# Mutating a minibinder against a DD-transpeptidase

The target is a DD-transpeptidase from Caudoviricetes.

Target sequence: MDLLSIERIKTAHPSIRAKLLKDYTDANNKLGKGARLRLAYVYRSPQEQDLLYNRRPKITNAKGWQSIHNYGFAFDIVLLYDNDGNGTFEEASYSQIKDFDKDGLADWKEVTDLLKSRGWECGADWKKFKDAPHFQIPNAKNWREYKALIDAGKTITDNGIIYPKI

Starting minibinder: NLSDEEAEDAVFDFYFNSDDDDEELFEAFMKFMEKRASKYLAAGNEEKFDEIMLLFHVFAEDWRARVNQ

Backbone model:
């Protein structure tokens, strides 16, 4: 279990936290000893999004509230490896062919197939502008629809984070 | 002779001047940031590791937002 990933799951939308924790745990358990599923990103505040938008040189066109991560409905993955068995993880990898436990299936595929089987939408399956590390709720609305809920006061607040009430 | 930071900046500058779906650019940048992040992870510098991860995933998110525009 990756403790940082567990902490990040606590910032996901309240409606999906329990499911995400279970599905993360099951997906991470598909990996052998020495491989670990890391949730590289889950929630990003609108304020943090604005700071990124204003960074120079430019790194994003998305202002605050214009990312699905601002609503806690998405997560991004990366695999970590302890290649020499010393108990510390030294490699981060997006490899879709690496098979650390040599079971004939790529680690990335084992994880992503499980997550998709649980109903998460995977950016690797998009026809254009693929984002293979990205996952989100199925049938996610456009950010404008979630922002409209925020603006209408249809919200849940938890630990200082404002989420749309769905 | 570009530093990792200068190479990163060049990719962002190029990206914002392109309207095309260029999966080869995305994969090349992904591999570059993967290698860069692993250097910091191996050195025990989790703060820099997280910063590199943030920058790559922000790039990837903006990349896919073109589909949803």
């Amino acid at each position: 279990m990756d403790l940082l990933s567990i902490e990040r799951i606590k910032t996901a939308h309240p409606s999906i936290r329990a499911k995400l924790l279970k599905d993360y745990t099951d997906a991470n358990n598909k990996l052998g000893k020495g491989a670990r599923l890391r949730l590289a990103y889950v929630y990003r505040s609108p304020q943090e999004q604005d700071l990124l938008y204003n960074r120079r040189p430019k790194i994003t066109n998305a202002k605050g509230w214009q990312s699905i991560h601002n609503y806690g409905f998405a997560f991004d993955i990366v695999l970590l490896y302890d290649n020499d068995g010393n108990g510390t993880f030294e490699e981060a990898s997006y490899s879709q062919i690496k098979d650390f436990d040599k079971d004939g299936l790529a680690d990335w595929k084992e994880v992503t197939d499980l997550l998709k089987s649980r109903g998460w939408e995977c950016g690797a399956d998009w026809k254009k502008f693929k984002d293979a590390p990205h996952f989100q709720i199925p049938n996610a609305k456009n950010w404008r629809e979630y922002k409209a809920l925020i603006d209408a006061g249809k919200t849940i607040t938890d630990n200082g984070i404002i989420y749309p009430k769905i | 002779n570009l530093s990792d930071e200068e190479a990163e900046d060049a990719v962002f500058d190029f990206y914002f001047n392109s309207d095309d779906d260029d999966e080869e650019l995305f994969e090349a940048f992904m591999k570059f940031m993967e290698k860069r992040a692993s250097k910091y992870l191996a050195a025990g510098n989790e703060e820099k590791f997280d910063e590199i991860m943030l920058l790559f995933h922000v790039f990837a998110e903006d990349w896919r937002a073109r589909v949803n525009q």

All structures and binding outcomes here are computational predictions, and none was measured.

## Around the target's strands and loops

The first mutant combined F49->W and W63->D in binder helix 3, where F49 touched target A92 and W63 touched target F129. The modelled interface deteriorated sharply. W49 met target R38 instead, and D63 had no steady partner. Losing either nonpolar contact could have been costly.

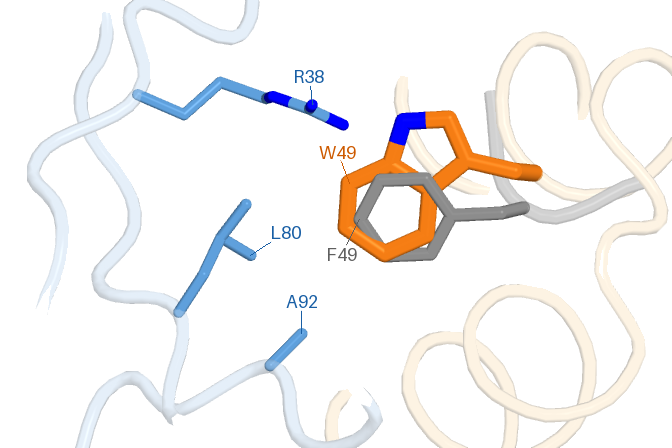
F49->W near target R38, L80 and A92, with the old side chain gray, the new one orange and target residues blue. Only one of the repeated predictions is pictured each time, with dashes for its possible hydrogen bonds; only those that persist from model to model count as bonds in the text.

M53->L and F56->M changed helix 3 residues that lay against target Y94, with M53 also reaching target V78. The pair was predicted to be neutral and was not kept. M56 still met Y94 while L53 only grazed the patch, suggesting some tolerance among hydrophobic side chains.

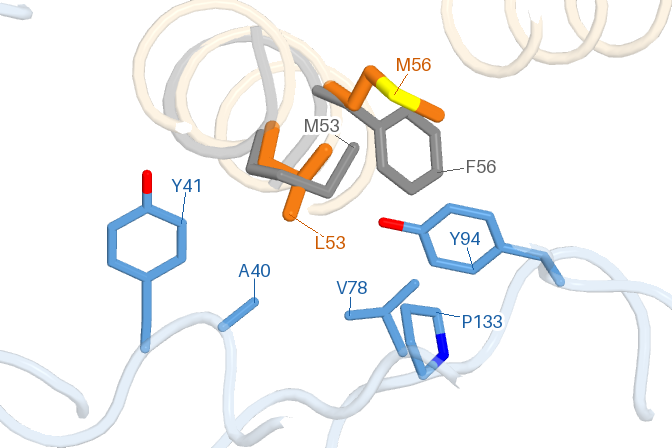
M53->L and F56->M near target V78 and Y94.

F12->Y, L41->T and F49->E altered one residue per helix, touching target I59, F89 to E91, and A92, respectively. Predicted affinity was far lower. The binder could not be placed reliably, so new contacts are unknown, though making all three sites more polar may have undermined the packing.

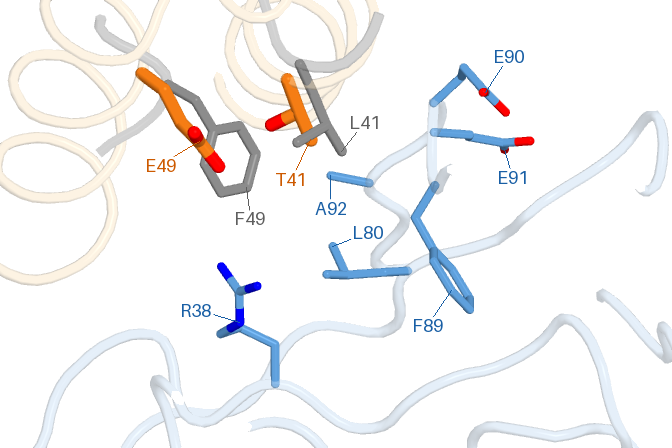
F49->E and L41->T, overlaid on the earlier pose, near target F89, E90, E91 and A92.

F12->H replaced the helix 1 ring against target I59, and D21->G removed a loop side chain that brushed target K128. Predicted binding was unchanged, and the starting sequence remained the working design. H12 still touched I59, so a smaller ring apparently sufficed.

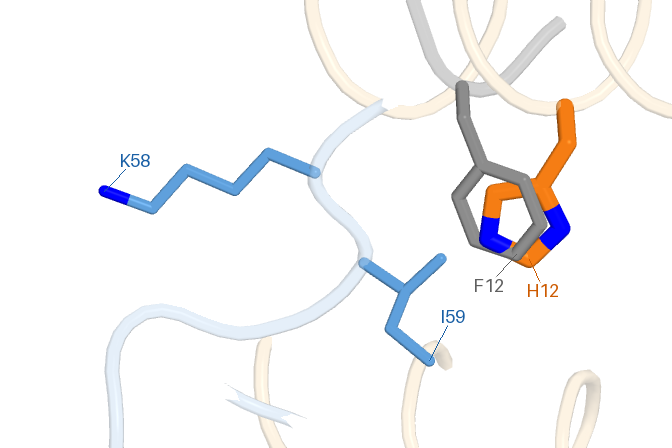
F12->H near target K58 and I59, with the old binder overlaid on the new pose.

S38->H changed a helix 2 serine hydrogen-bonded to the backbone of target A92, while W63->M replaced the ring against target F129. The mutant came out far behind in the prediction. M63 still touched F129, but H38 traded the hydrogen bond for contact with target S95, and other helix 2 contacts disappeared. The bulkier histidine may have displaced that helix.

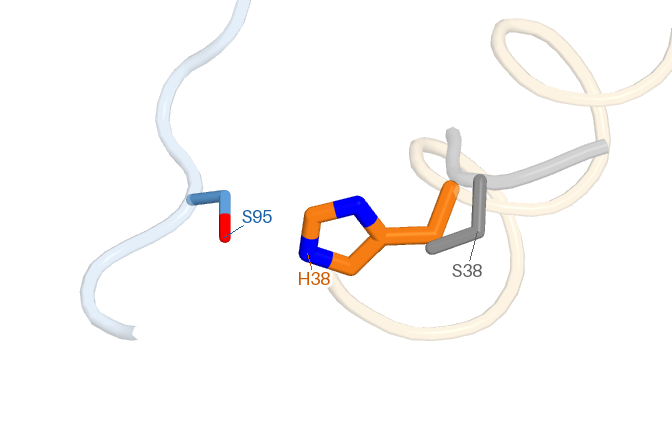
S38->H near target S95, with the old binder overlaid on the new pose.

## The target loops around N61 and F129

E23->Q changed a helix 2 residue that grazed target K130. D62->E lengthened a helix 3 acid hydrogen-bonded to target T60 and the N61 backbone. Together they were predicted to strengthen binding, and this mutant became the working design. Q23 hydrogen-bonded to the K130 backbone, while E62 gave up the T60 bond but bonded to both the side chain and backbone of N61. Glutamine's hydrogen-donating amide and glutamate's longer reach may each have helped.

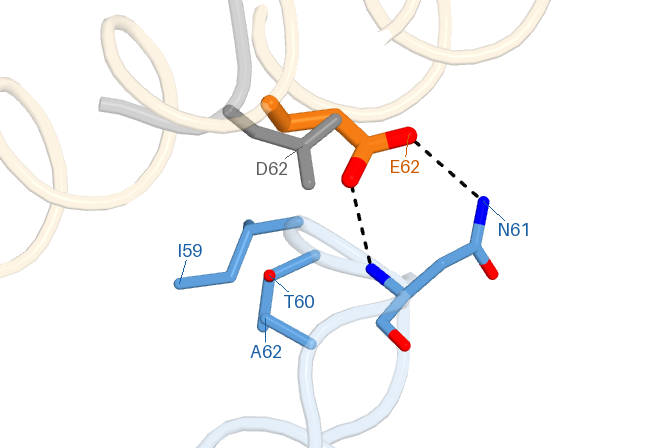
D62->E near target T60 and N61.

Next came D22->Y, W63->L and R64->H. Binder D22 had no steady partner, W63 touched target F129, and R64 touched target W126 and F129. The modelled interface held level, and the working design stayed. Y22 reached F129, while L63 and H64 kept the old contacts. Any gain from tyrosine may have been small or offset.

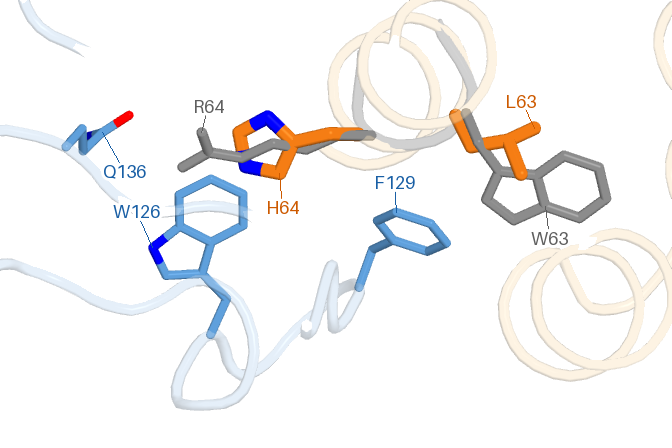
R64->H and W63->L near target W126 and F129.

L54->M, E61->W and E62->Y all fell in helix 3. L54 touched target Y41 and L52, E61 formed a salt bridge with target R44 and a hydrogen bond with S67, and E62 bonded to target N61. The combination was predicted to be deleterious. M54 shifted from Y41 to R44, W61 lay against target S67 and I68, and Y62 lost the N61 backbone bond. Aromatic bulk probably could not replace the polar interactions.

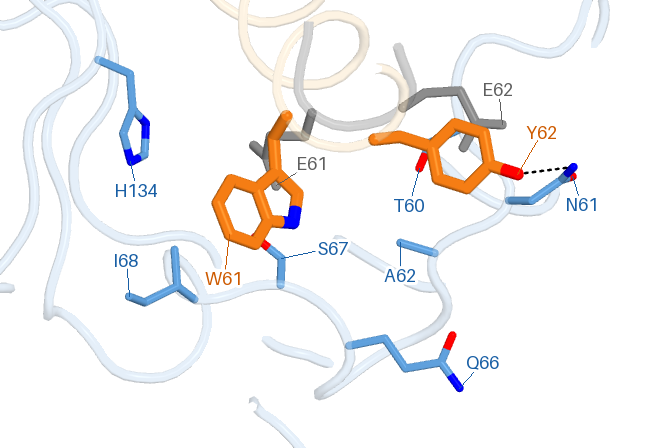
E61->W and E62->Y near target T60, N61, S67 and I68.

F16->K changed the helix 1 ring lying along target K58, I59 and T60, and R64->I replaced the arginine against target W126 and F129. Predicted affinity was lower. I64 retained those partners, but K16 only skimmed target P57 and K58. The lost aromatic packing, with a positive charge now near K58, seemed the likelier cause.

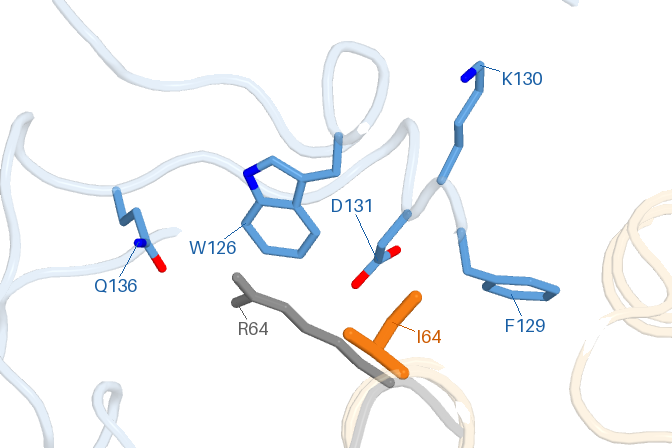
R64->I near target W126, F129 and D131.

## The target strand around E90 and its surroundings

Q23->D, A42->D and F56->M changed the binder's contacts with target K130, E90 and Y94, respectively. The modelled interface deteriorated greatly. D23, unable to donate a hydrogen bond, lost K130, and D42 placed an acid against E90. M56 kept Y94 and had been tolerated earlier, so the aspartates were the likelier causes.

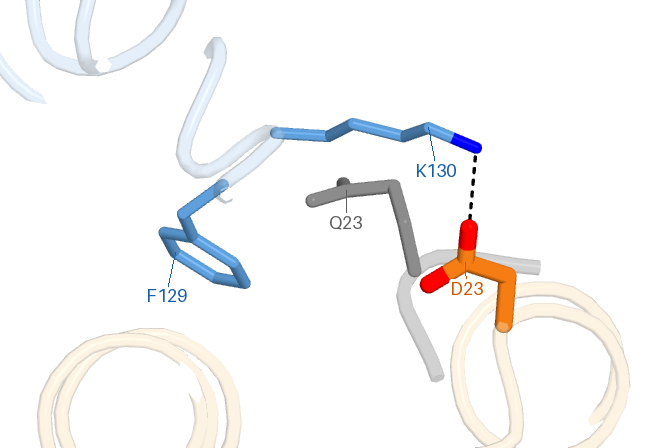
Q23->D near target F129 and K130.

D13->E, A42->S and W63->Y altered residues touching target P57, E90 and F129, respectively. The set was predicted to be neutral and was left behind. Each replacement kept its partner, probably because these were conservative changes: an acid, a small residue and an aromatic ring each gave way to another.

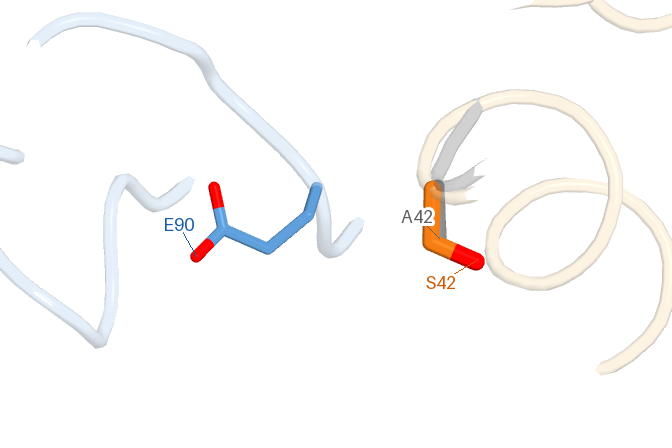
A42->S beside target E90.

D22->Y, at a position without a steady partner, was paired with D50->E, which lengthened a helix 3 acid salt-bridged to target R8. Predicted affinity stayed about the same, and neither was adopted. Y22 met target F129 and E50 bridged to both target R8 and R38. Binder M30 and M53 lost contact with target P133 and A40, perhaps cancelling the gains.

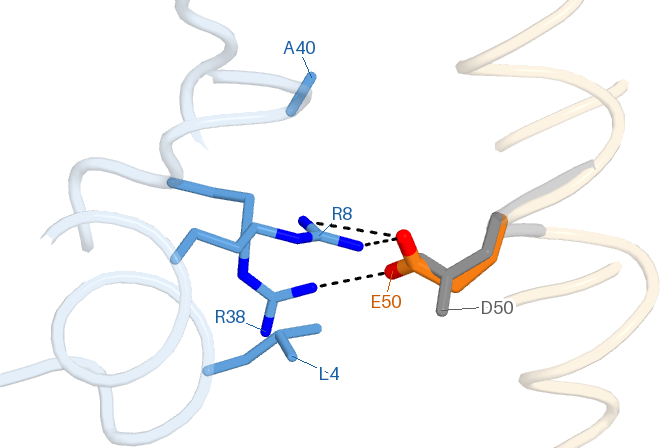
D50->E near target R8 and R38.

Another mutant carried E34->D, A37->T and L55->F. In helix 2, E34 hydrogen-bonded to target S93 and the Y94 backbone, and A37 grazed target A92. In helix 3, L55 touched target R55 and I59. These mutations were predicted to weaken binding greatly. The shorter D34 lost the S93 bond and its packing against Y94, T37 stayed marginal, and F55 additionally reached target L52. Lost reach or crowding may have contributed, but the contacts hardly explained so large a drop.

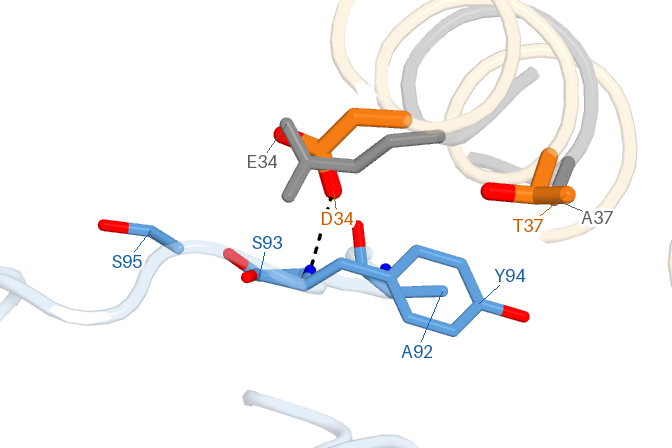
E34->D and A37->T near target A92, S93 and Y94.

## The partners of binder helices 2 and 3

A42->K, D50->W and R64->W changed a contact with target E90, the salt bridge to target R8, and contacts with target W126 and F129, respectively. The mutant came out behind in the prediction. All three kept their neighbours, but W50 could not form the salt bridge, and binder Q23 lost its bond to target K130. Binder E27 also sat near the like charge of target D131. These changes probably outweighed a new salt bridge from binder D21 to target K128.

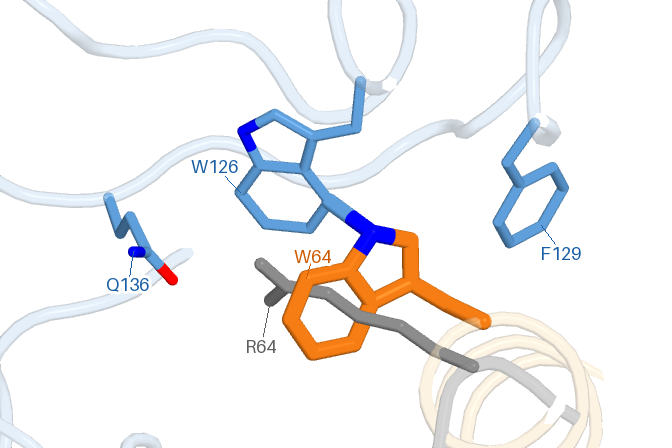
R64->W near target W126 and F129.

E34->Q, H57->F and E61->K replaced residues hydrogen-bonded to target S93, Y94 and S67, respectively. E61 also paired with target R44, and H57 lay against target D76 and P133. Predicted affinity was much lower. All three of those bonds vanished, although Q34 kept its bond to the Y94 backbone and F57 stayed in place. K61 reversed the charge facing R44 and lost the salt bridge, plausibly adding to the damage.

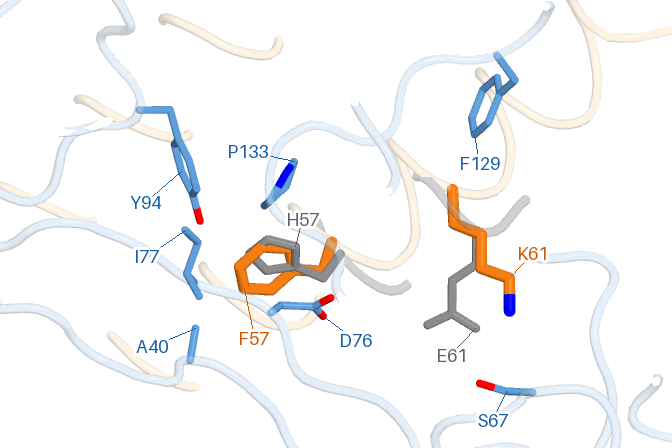
H57->F and E61->K near target S67, D76, Y94 and P133.

D22->Y, F59->M and W63->L were then combined. Binder D22 lacked a steady partner, F59 touched target I59, and W63 touched target F129. The modelled interface improved, and this mutant became the working design. Y22 and L63 both met F129, M59 kept I59, and binder F16 and F26 gained contacts with target N61 and D131. Y22 and L63 had been neutral alongside H64, so flexible M59, retaining R64, or both may have made the difference.

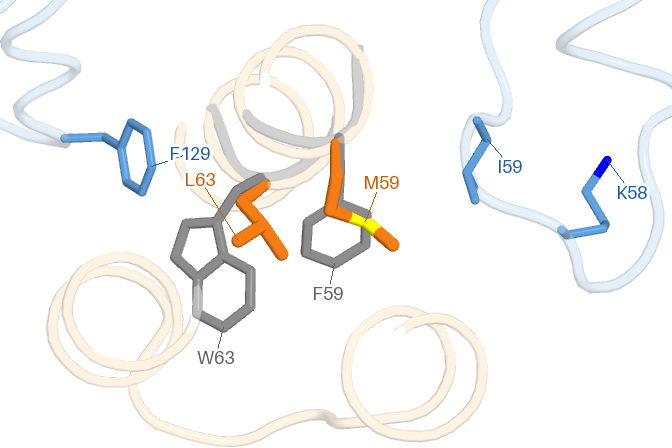
F59->M and W63->L near target I59 and F129.

## What this target wants from a binder

That last mutant was the best overall, far ahead of the start in predicted binding, with a confidently modelled interface. It carried D22->Y, E23->Q, F59->M, D62->E and W63->L.

Final minibinder: NLSDEEAEDAVFDFYFNSDDDYQELFEAFMKFMEKRASKYLAAGNEEKFDEIMLLFHVMAEELRARVNQ

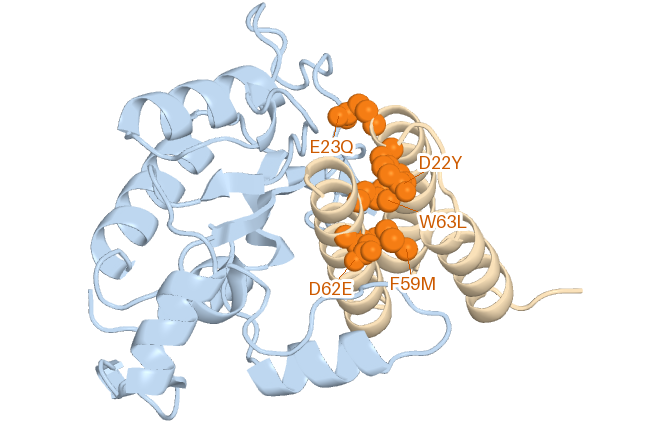
The final complex, with the target pale blue, the binder pale orange and the mutated side chains as orange spheres.

Because mutations came in groups, single-position preferences remain inferences. The predictions favored nonpolar cover for exposed target residues: binder F12, F16 and M59 against I59, M53 and F56 against Y94, L41 and F49 along F89 to A92, and Y22 and L63 against F129. Similar side chains were often tolerated, including histidine at binder position 12 and tyrosine at 63.

They also favored binder acids at 50 and 61 facing target R8 and R44, and hydrogen bonds of suitable reach: binder Q23 to target K130, E34 to S93 and Y94, S38 to A92, H57 to Y94, and E62 to N61. Binder position 42 fared best when small and uncharged.

The predictions argued against putting charges at binder positions 16, 49 or 63, enlarging S38, shortening E34, placing an acid beside target E90, or giving up those salt bridges for aromatic bulk or a reversed charge.